A glutamate sits midway along one helix of bacterial ferritin, offering its carboxylate to hydrogen-bond donors and the carbons of its side chain to packing partners. Around it on this target lie a neighbouring helix and a long loop with exposed backbone.

Target sequence: MAKLSTKMVEELNSQMGRELSAANQYLAMAIHLDERSLKELANFFYTQAEEERGHAMKFLHYVLQANEKPVIPAIPEPISNFESLEQIAEMGLAQEQEVTHCIHELVDLALSEKDHTTNHFLQWFVEEQLEEEATFTELLDVVRQSENLLLVEQYVFRQKPGADSGGE

Starting design, an 86-residue minibinder: DKLKEAADELEKVFDELLEKAKSPSDKKLIEKYKKAAEKVFKSKDSRKSALFMLQVLEQQFYFRLASGKVSKAAYENLETARKLLQ

This is the structural model for those sequences.
């Protein structure tokens, strides 16, 4: 494997930090919803938090595989006070859109450096962000159209893999 | 009034971000953020919504500051805007 550039290592570590920040933000949203007895919405965000931690671990492992040292950057405090589910959904979408932008900038850097291995690694995230943005776009649309939060809870429950099984 | 002062500070942030944006996609995203902020600041009961918007932008642009894609001065304008509304 060709050696990663110093700039690529710095950007991959920054992206790992961004994924960890997203995980913490979704966790804060889950706590807010859990405190309000919105259990299905809370579980949706707990799951999102764990997925973002998984994304951070993918970056960490890639940097290790490249024989470079992963460095965890400073992570900002998450926002913990929300006035509405709409604010939460809007923030989730905005966060995924910023992450998508940053992933595309990493791809541009990899291409400019002719770093084919890193470009290949990043393609998983390029595809994942299509699904993440679609997920939050739909959630925001449902929140804006719904007359009460219990309808949104039913929507979220029905979106879960295996919702019709007892195996959850 | 403090809402207008916060909007003026935020405009300085967007002016710098647009000046420094090198890719069409980044410029488009920054303009999306700018338009969303303008809509929030024009509403009559906008102080809470503007404060929330500023908090989100401060979190999102933190990593742009860390990577040198926004200056410390511009990031401080964002912090000033938030503090004006707190």
């Amino acid at each position: 494997m060709a050696k990663l550039s110093t700039k690529m290592v710095e950007e991959l570590n920054s992206q790992m930090g961004r994924e960890l920040s997203a995980a913490n933000q979704y966790l804060a949203m889950a706590i807010h919803l859990d405190e309000r007895s919105l259990k299905e919405l809370a579980n949706f965000f707990y799951t999102q938090a764990e997925e973002e931690r998984g994304h951070a671990m993918k970056f960490l492992h890639y940097v290790l595989q490249a024989n470079e040292k992963p460095v965890i950057p400073a992570i900002p405090e998450p926002i913990s006070n929300f006035e509405s589910l709409e604010q939460i959904a809007e923030m989730g979408l905005a966060q995924e859109q910023e992450v998508t932008h940053c992933i595309h900038e990493l791809v541009d850097l990899a291409l400019s450096e002719k770093d084919h291995t890193t470009n290949h690694f990043l393609q998983w995230f390029v595809e994942e962000q299509l699904e993440e943005e679609a997920t939050f776009t739909e959630l925001l649309d449902v929140v804006r159209q719904s007359e009460n939060l219990l309808l949104v809870e039913q929507y979220v429950f029905r979106q879960k893999p295996g919702a019709d099984s007892g195996g959850e | 009034d403090k809402l207008k002062e916060a909007a003026d500070e935020l405009e300085k942030v967007f002016d710098e971000l647009l000046e420094k944006a090198k890719s069409p996609s980044d410029k488009k995203l920054i303009e999306k953020y700018k338009k969303a902020a303008e809509k929030v600041f024009k509403s009559k009961d906008s102080r809470k919504s503007a404060l929330f918007m500023l908090q989100v932008l401060e979190q999102q642009f933190y990593f742009r500051l860390a990577s040198g894609k926004v200056s410390k001065a511009a990031y401080e304008n964002l912090e000033t805007a938030r503090k004006l509304l707190q």

All structures and binding effects here are computed rather than measured, and may be mistaken.

The glutamate is E98 of the target, met at the outset by binder residues Y33 and R64. The binder's helix 2 lies against target Q97 and H101, while its helix 3 follows the loop and reaches target R18 and S21. Each mutant is made from, and compared with, the best design so far, called the template. Mutations are always in the binder.

## A66Q

A66Q ranks better than the starting design and becomes the template. The alanine, late in helix 3, has no lasting contact, whereas glutamine hydrogen-bonds to the backbone of target A74. The longer, polar side chain probably helps by reaching a loop backbone group that is free to accept a partner.

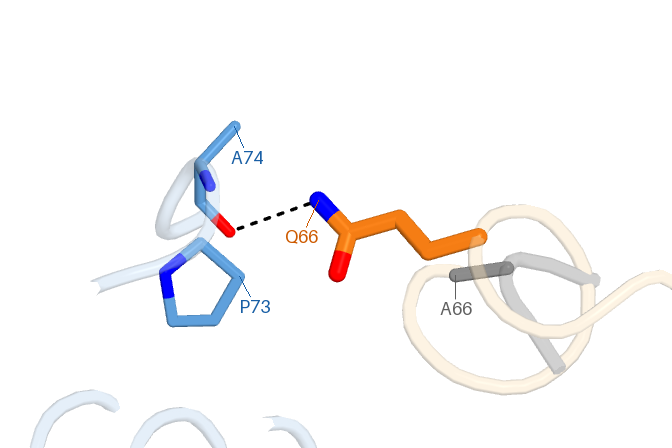
A66Q beside target P73 and A74, with the old side chain gray, the new one orange and target residues blue. Dashes in these pictures mark polar contacts in a single prediction; the text goes by what most predictions agree on, which may be fewer bonds.

## Y33M and F52W

Together, Y33M and F52W give a poorer predicted binder. On helix 2, methionine cannot replace the tyrosine's hydrogen bond to target E98 and only grazes that residue. On helix 3, tryptophan keeps the phenylalanine's contacts with target F82, Q87 and M91 and adds I79. The lost bond is a plausible cause, though the larger ring may share the blame.

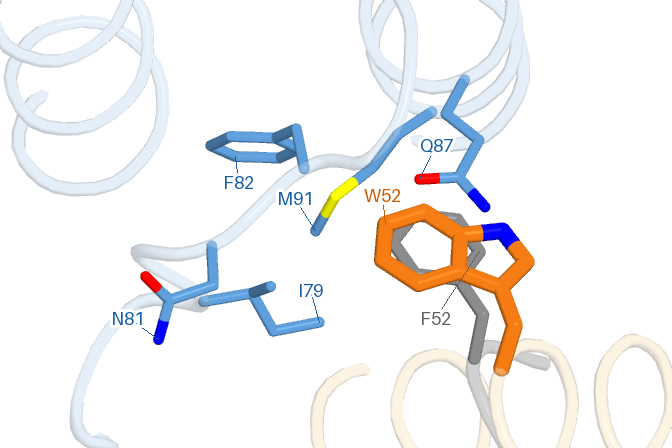
F52W among target I79, F82, Q87 and M91.

## L29F, Q59F and Q60P

The mutant carrying L29F, Q59F and Q60P ranks better, and all three mutations enter the template. Binder Q59, in helix 3, hydrogen-bonds to target Q25 and touches P76; phenylalanine instead settles against R18, S21, Q95, E98 and V99, spanning two target helices. Binder F29 adds target Q97 to its contact with H101, and binder P60 rests on target E98, although proline usually strains a helix. Burial of the ring at 59 is an attractive explanation, but no mutation is tested alone.

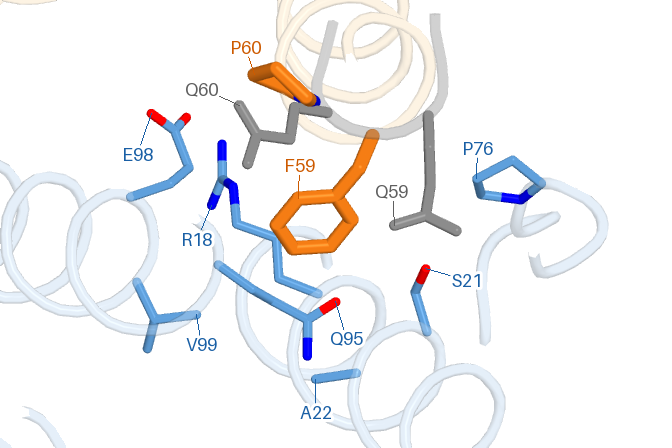
Q59F and Q60P with target R18, S21, Q95, E98 and V99.

## F29L and F63Q

With F29L and F63Q, the design ranks far worse. Leucine at 29 still touches target Q97 and H101. In helix 3, however, the F63 ring covers target G17, R18, S21, I75 and P76, while glutamine meets only R18 and E98, and the binder shifts position. A glycine leaves room for a flat ring to lie close to a helix, a fit that a flexible amide probably cannot reproduce.

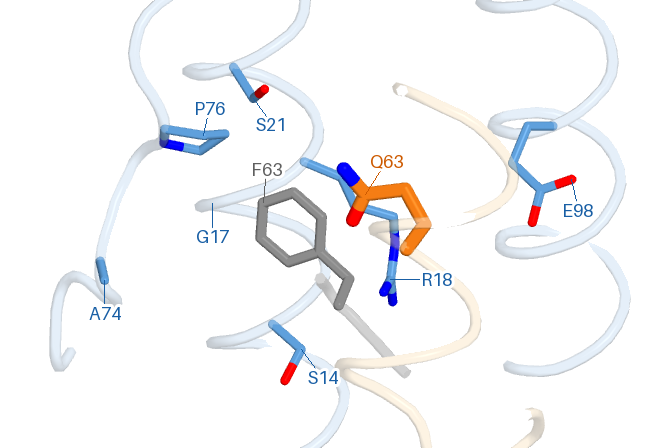
F63Q near target G17, R18, S21, P76 and E98.

## Y33F and F59K

Y33F with F59K makes a far poorer predicted binder. Without its hydroxyl, binder residue 33 loses the hydrogen bond to target E98. Lysine at 59 leaves the space between the target helices for Q25 and P76, much like the original glutamine. Either loss could account for the drop.

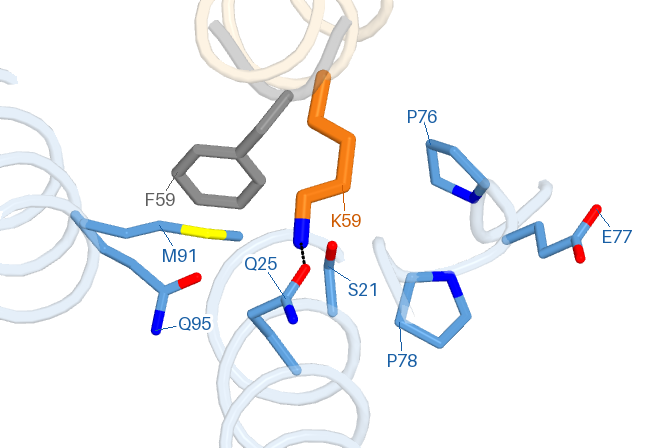
F59K with target S21, Q25, P76 and Q95.

## K48Q and Y62R

The helix 3 pair K48Q and Y62R ranks far worse. Glutamine at 48 forfeits the salt bridge to target E83. Arginine at 62 bonds to the backbone of target E77, replacing a tyrosine that both bonds to the A74 backbone and lies along A74, I75 and P76. The binder moves on the target, suggesting that one or both original residues help hold it in register.

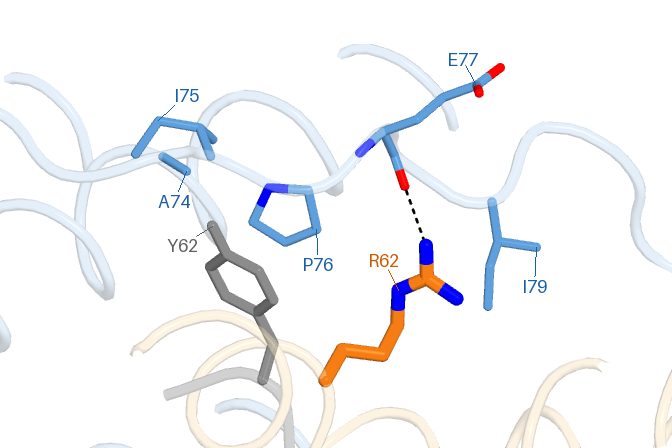
Y62R along target A74, I75, P76 and E77.

## F29W and E58Q

F29W and E58Q yield a better predicted binder, which becomes the template. Tryptophan retains the packing against target Q97 and H101, and its ring NH donates a hydrogen bond to E98. In helix 3, binder E58 has no stable partner, but glutamine bonds to the backbone of target E77. Both mutations supply a donor where there was none, and either may explain the gain.

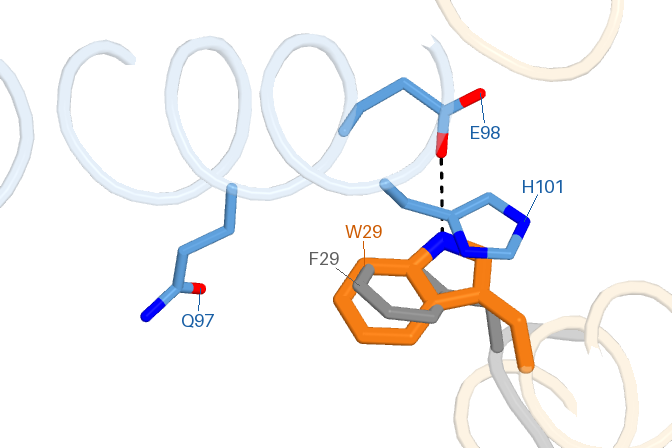
F29W beside target Q97, E98 and H101.

## S25Y and P60N

Combining S25Y with P60N ranks far worse. Early in helix 2, the serine's hydrogen bond to target E105 gives way to a tyrosine that touches H101 and bonds to H104. Nearby, binder K22 loses its salt bridge to target E11. Asparagine at 60 contacts target E98 as proline does, so the contacts do not clearly explain the size of the fall.

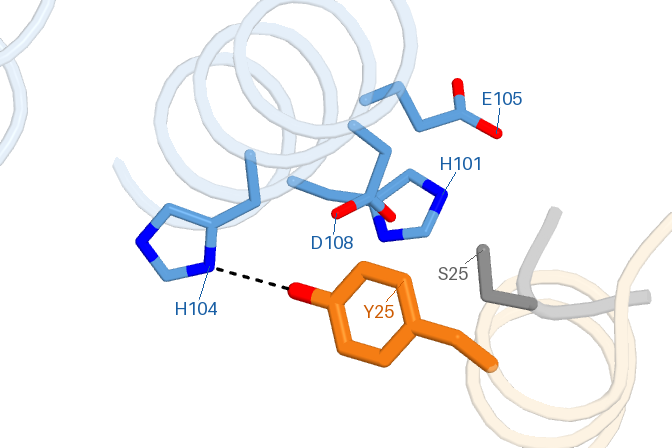
S25Y with target H101, H104, E105 and D108.

## D26E, F52D and Q55L

A far poorer predicted binder results from D26E, F52D and Q55L. Glutamate at 26 keeps the bond to target H101 but brings its charge near E105. Aspartate at 52 trades the ring's packing against target Q87, E90 and M91 for a hydrogen bond to Q87, while leucine at 55 still meets target I79. Lost packing and repulsion from an acidic surface are both likely costs.

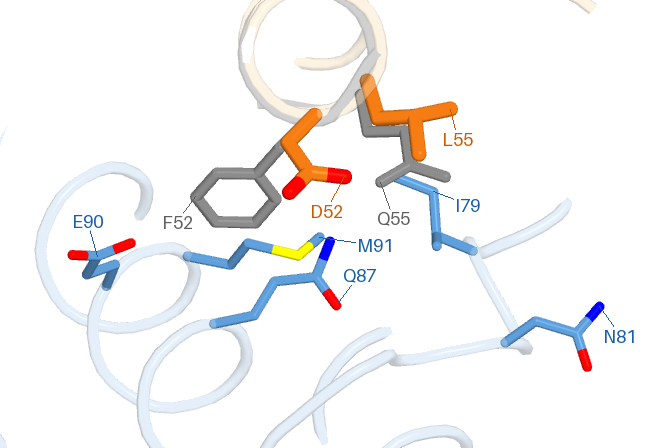
F52D and Q55L near target I79, Q87, E90 and M91.

## K32S, Y33F and Q58I

The K32S, Y33F and Q58I mutant ranks far worse. It cannot be placed reliably on the target, so its contacts are unknown. In the template, K32 has no steady partner, while Y33 bonds to target E98 and Q58 to the backbone of target E77. Neither nonpolar replacement can make such a side-chain bond, which may be the reason.

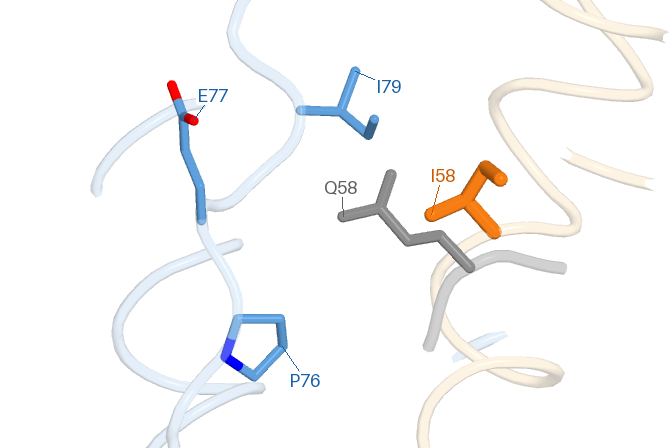
Q58I beside target P76, E77 and I79.

## D26S, W29N and Y62A

D26S, W29N and Y62A also produce a far poorer predicted binder, with no dependable model of the complex. The mutations remove the aspartate that bonds to target H101 and the rings that lie on target Q97 and P76. Smaller side chains presumably leave both binder helices with too little grip.

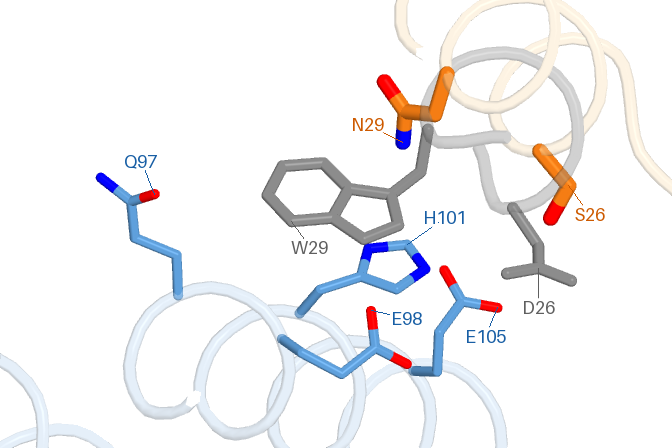
W29N and D26S, overlaid on the template's pose, with target Q97, E98, H101 and E105.

## S23W, Y62M and R64F

Introducing S23W, Y62M and R64F ranks far worse, and the binding geometry is again uncertain. In the template, the loop residue S23 bonds to target E105, Y62 bonds to the backbone of target A74, and R64 forms a salt bridge with target E98. The largely hydrophobic replacements seem ill suited to these polar partners, though their effects cannot be separated.

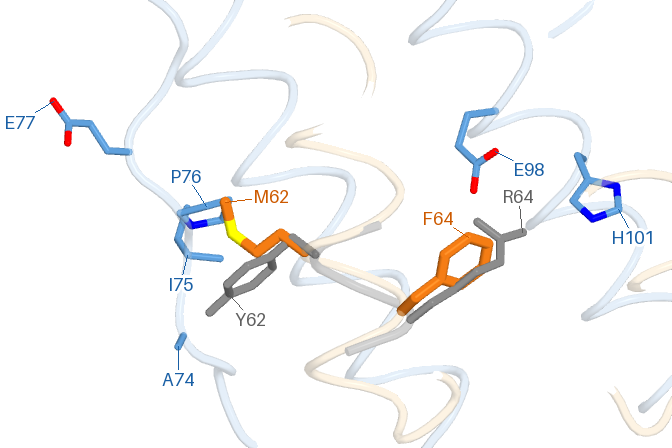
Y62M and R64F, overlaid on the template's pose, with target A74, P76, E98 and H101.

## K22R, Q55F and R82H

The mutant with K22R, Q55F and R82H ranks worse. Arginine in the binder's loop keeps the lysine's salt bridge to target E11 and its closeness to the like-charged R18. Phenylalanine at 55 stays on target I79, and histidine at 82, in helix 4, loses only a glancing contact with that residue. These small differences leave the result unexplained.

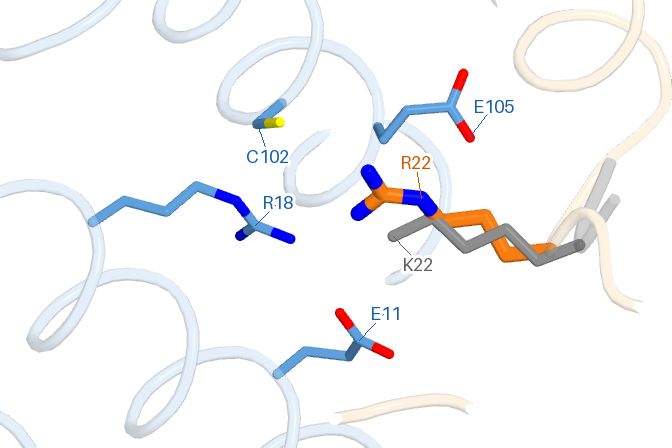
K22R with target E11, R18 and E105.

## F52L and R82V

F52L plus R82V is a poorer predicted binder. Leucine still touches target Q87 and M91 but no longer reaches E90, and valine at 82 makes no lasting contact. Reduced coverage at 52 is the likelier cause, given how little the arginine engages the target.

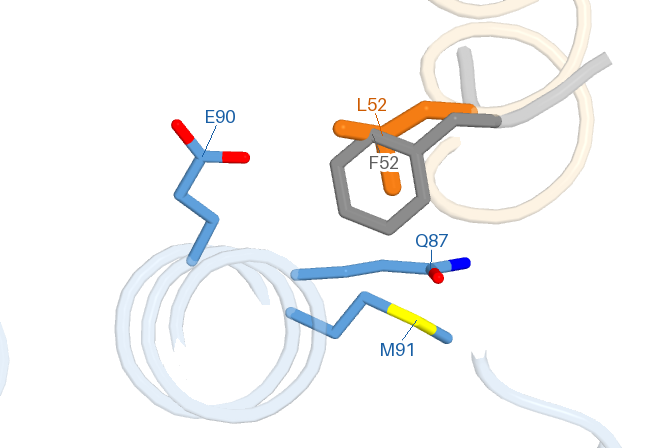
F52L against target Q87, E90 and M91.

## R82E

R82E alone ranks about the same as the template and is not carried forward. The faint contact with target I79 disappears. That a charge reversal matters so little suggests this position lies outside the working interface.

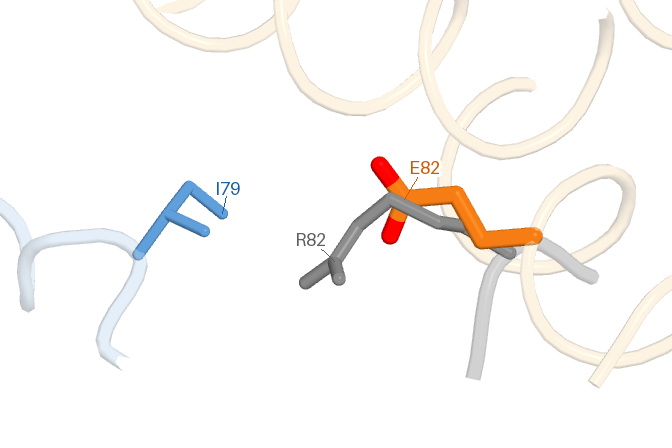
R82E near target I79.

## What the site favors

The best design is the template formed by F29W and E58Q. It differs from the start by L29W, E58Q, Q59F, Q60P and A66Q, ranks far better, and has a confidently predicted interface.

Final sequence: DKLKEAADELEKVFDELLEKAKSPSDKKWIEKYKKAAEKVFKSKDSRKSALFMLQVLQFPFYFRLQSGKVSKAAYENLETARKLLQ

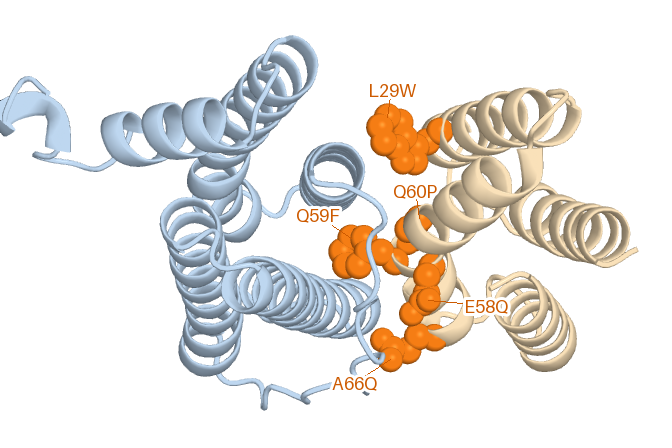
The final complex, with the target pale blue, the binder pale orange and the side chains that differ from the start as orange spheres.

The predictions favor an aromatic face on binder helix 3: F52 against target M91, F59 between the target helices, F63 over target G17, and Y62 along the loop. They also favor neutral hydrogen-bonding side chains facing that loop's backbone, with glutamine at binder positions 58 and 66. Only the gain at 66 is isolated by a single mutation.

Around target E98, the favored arrangement is donors from binder W29 and Y33 and a positive charge from R64. At the edge, binder S23, S25 and D26 provide short polar partners for target E105 and H101. The poorer predicted binders, all with combined mutations, argue against removing the hydroxyl at 33, resizing the ring at 52, replacing interface rings with small or polar side chains, and bringing negative charge toward the target's glutamates.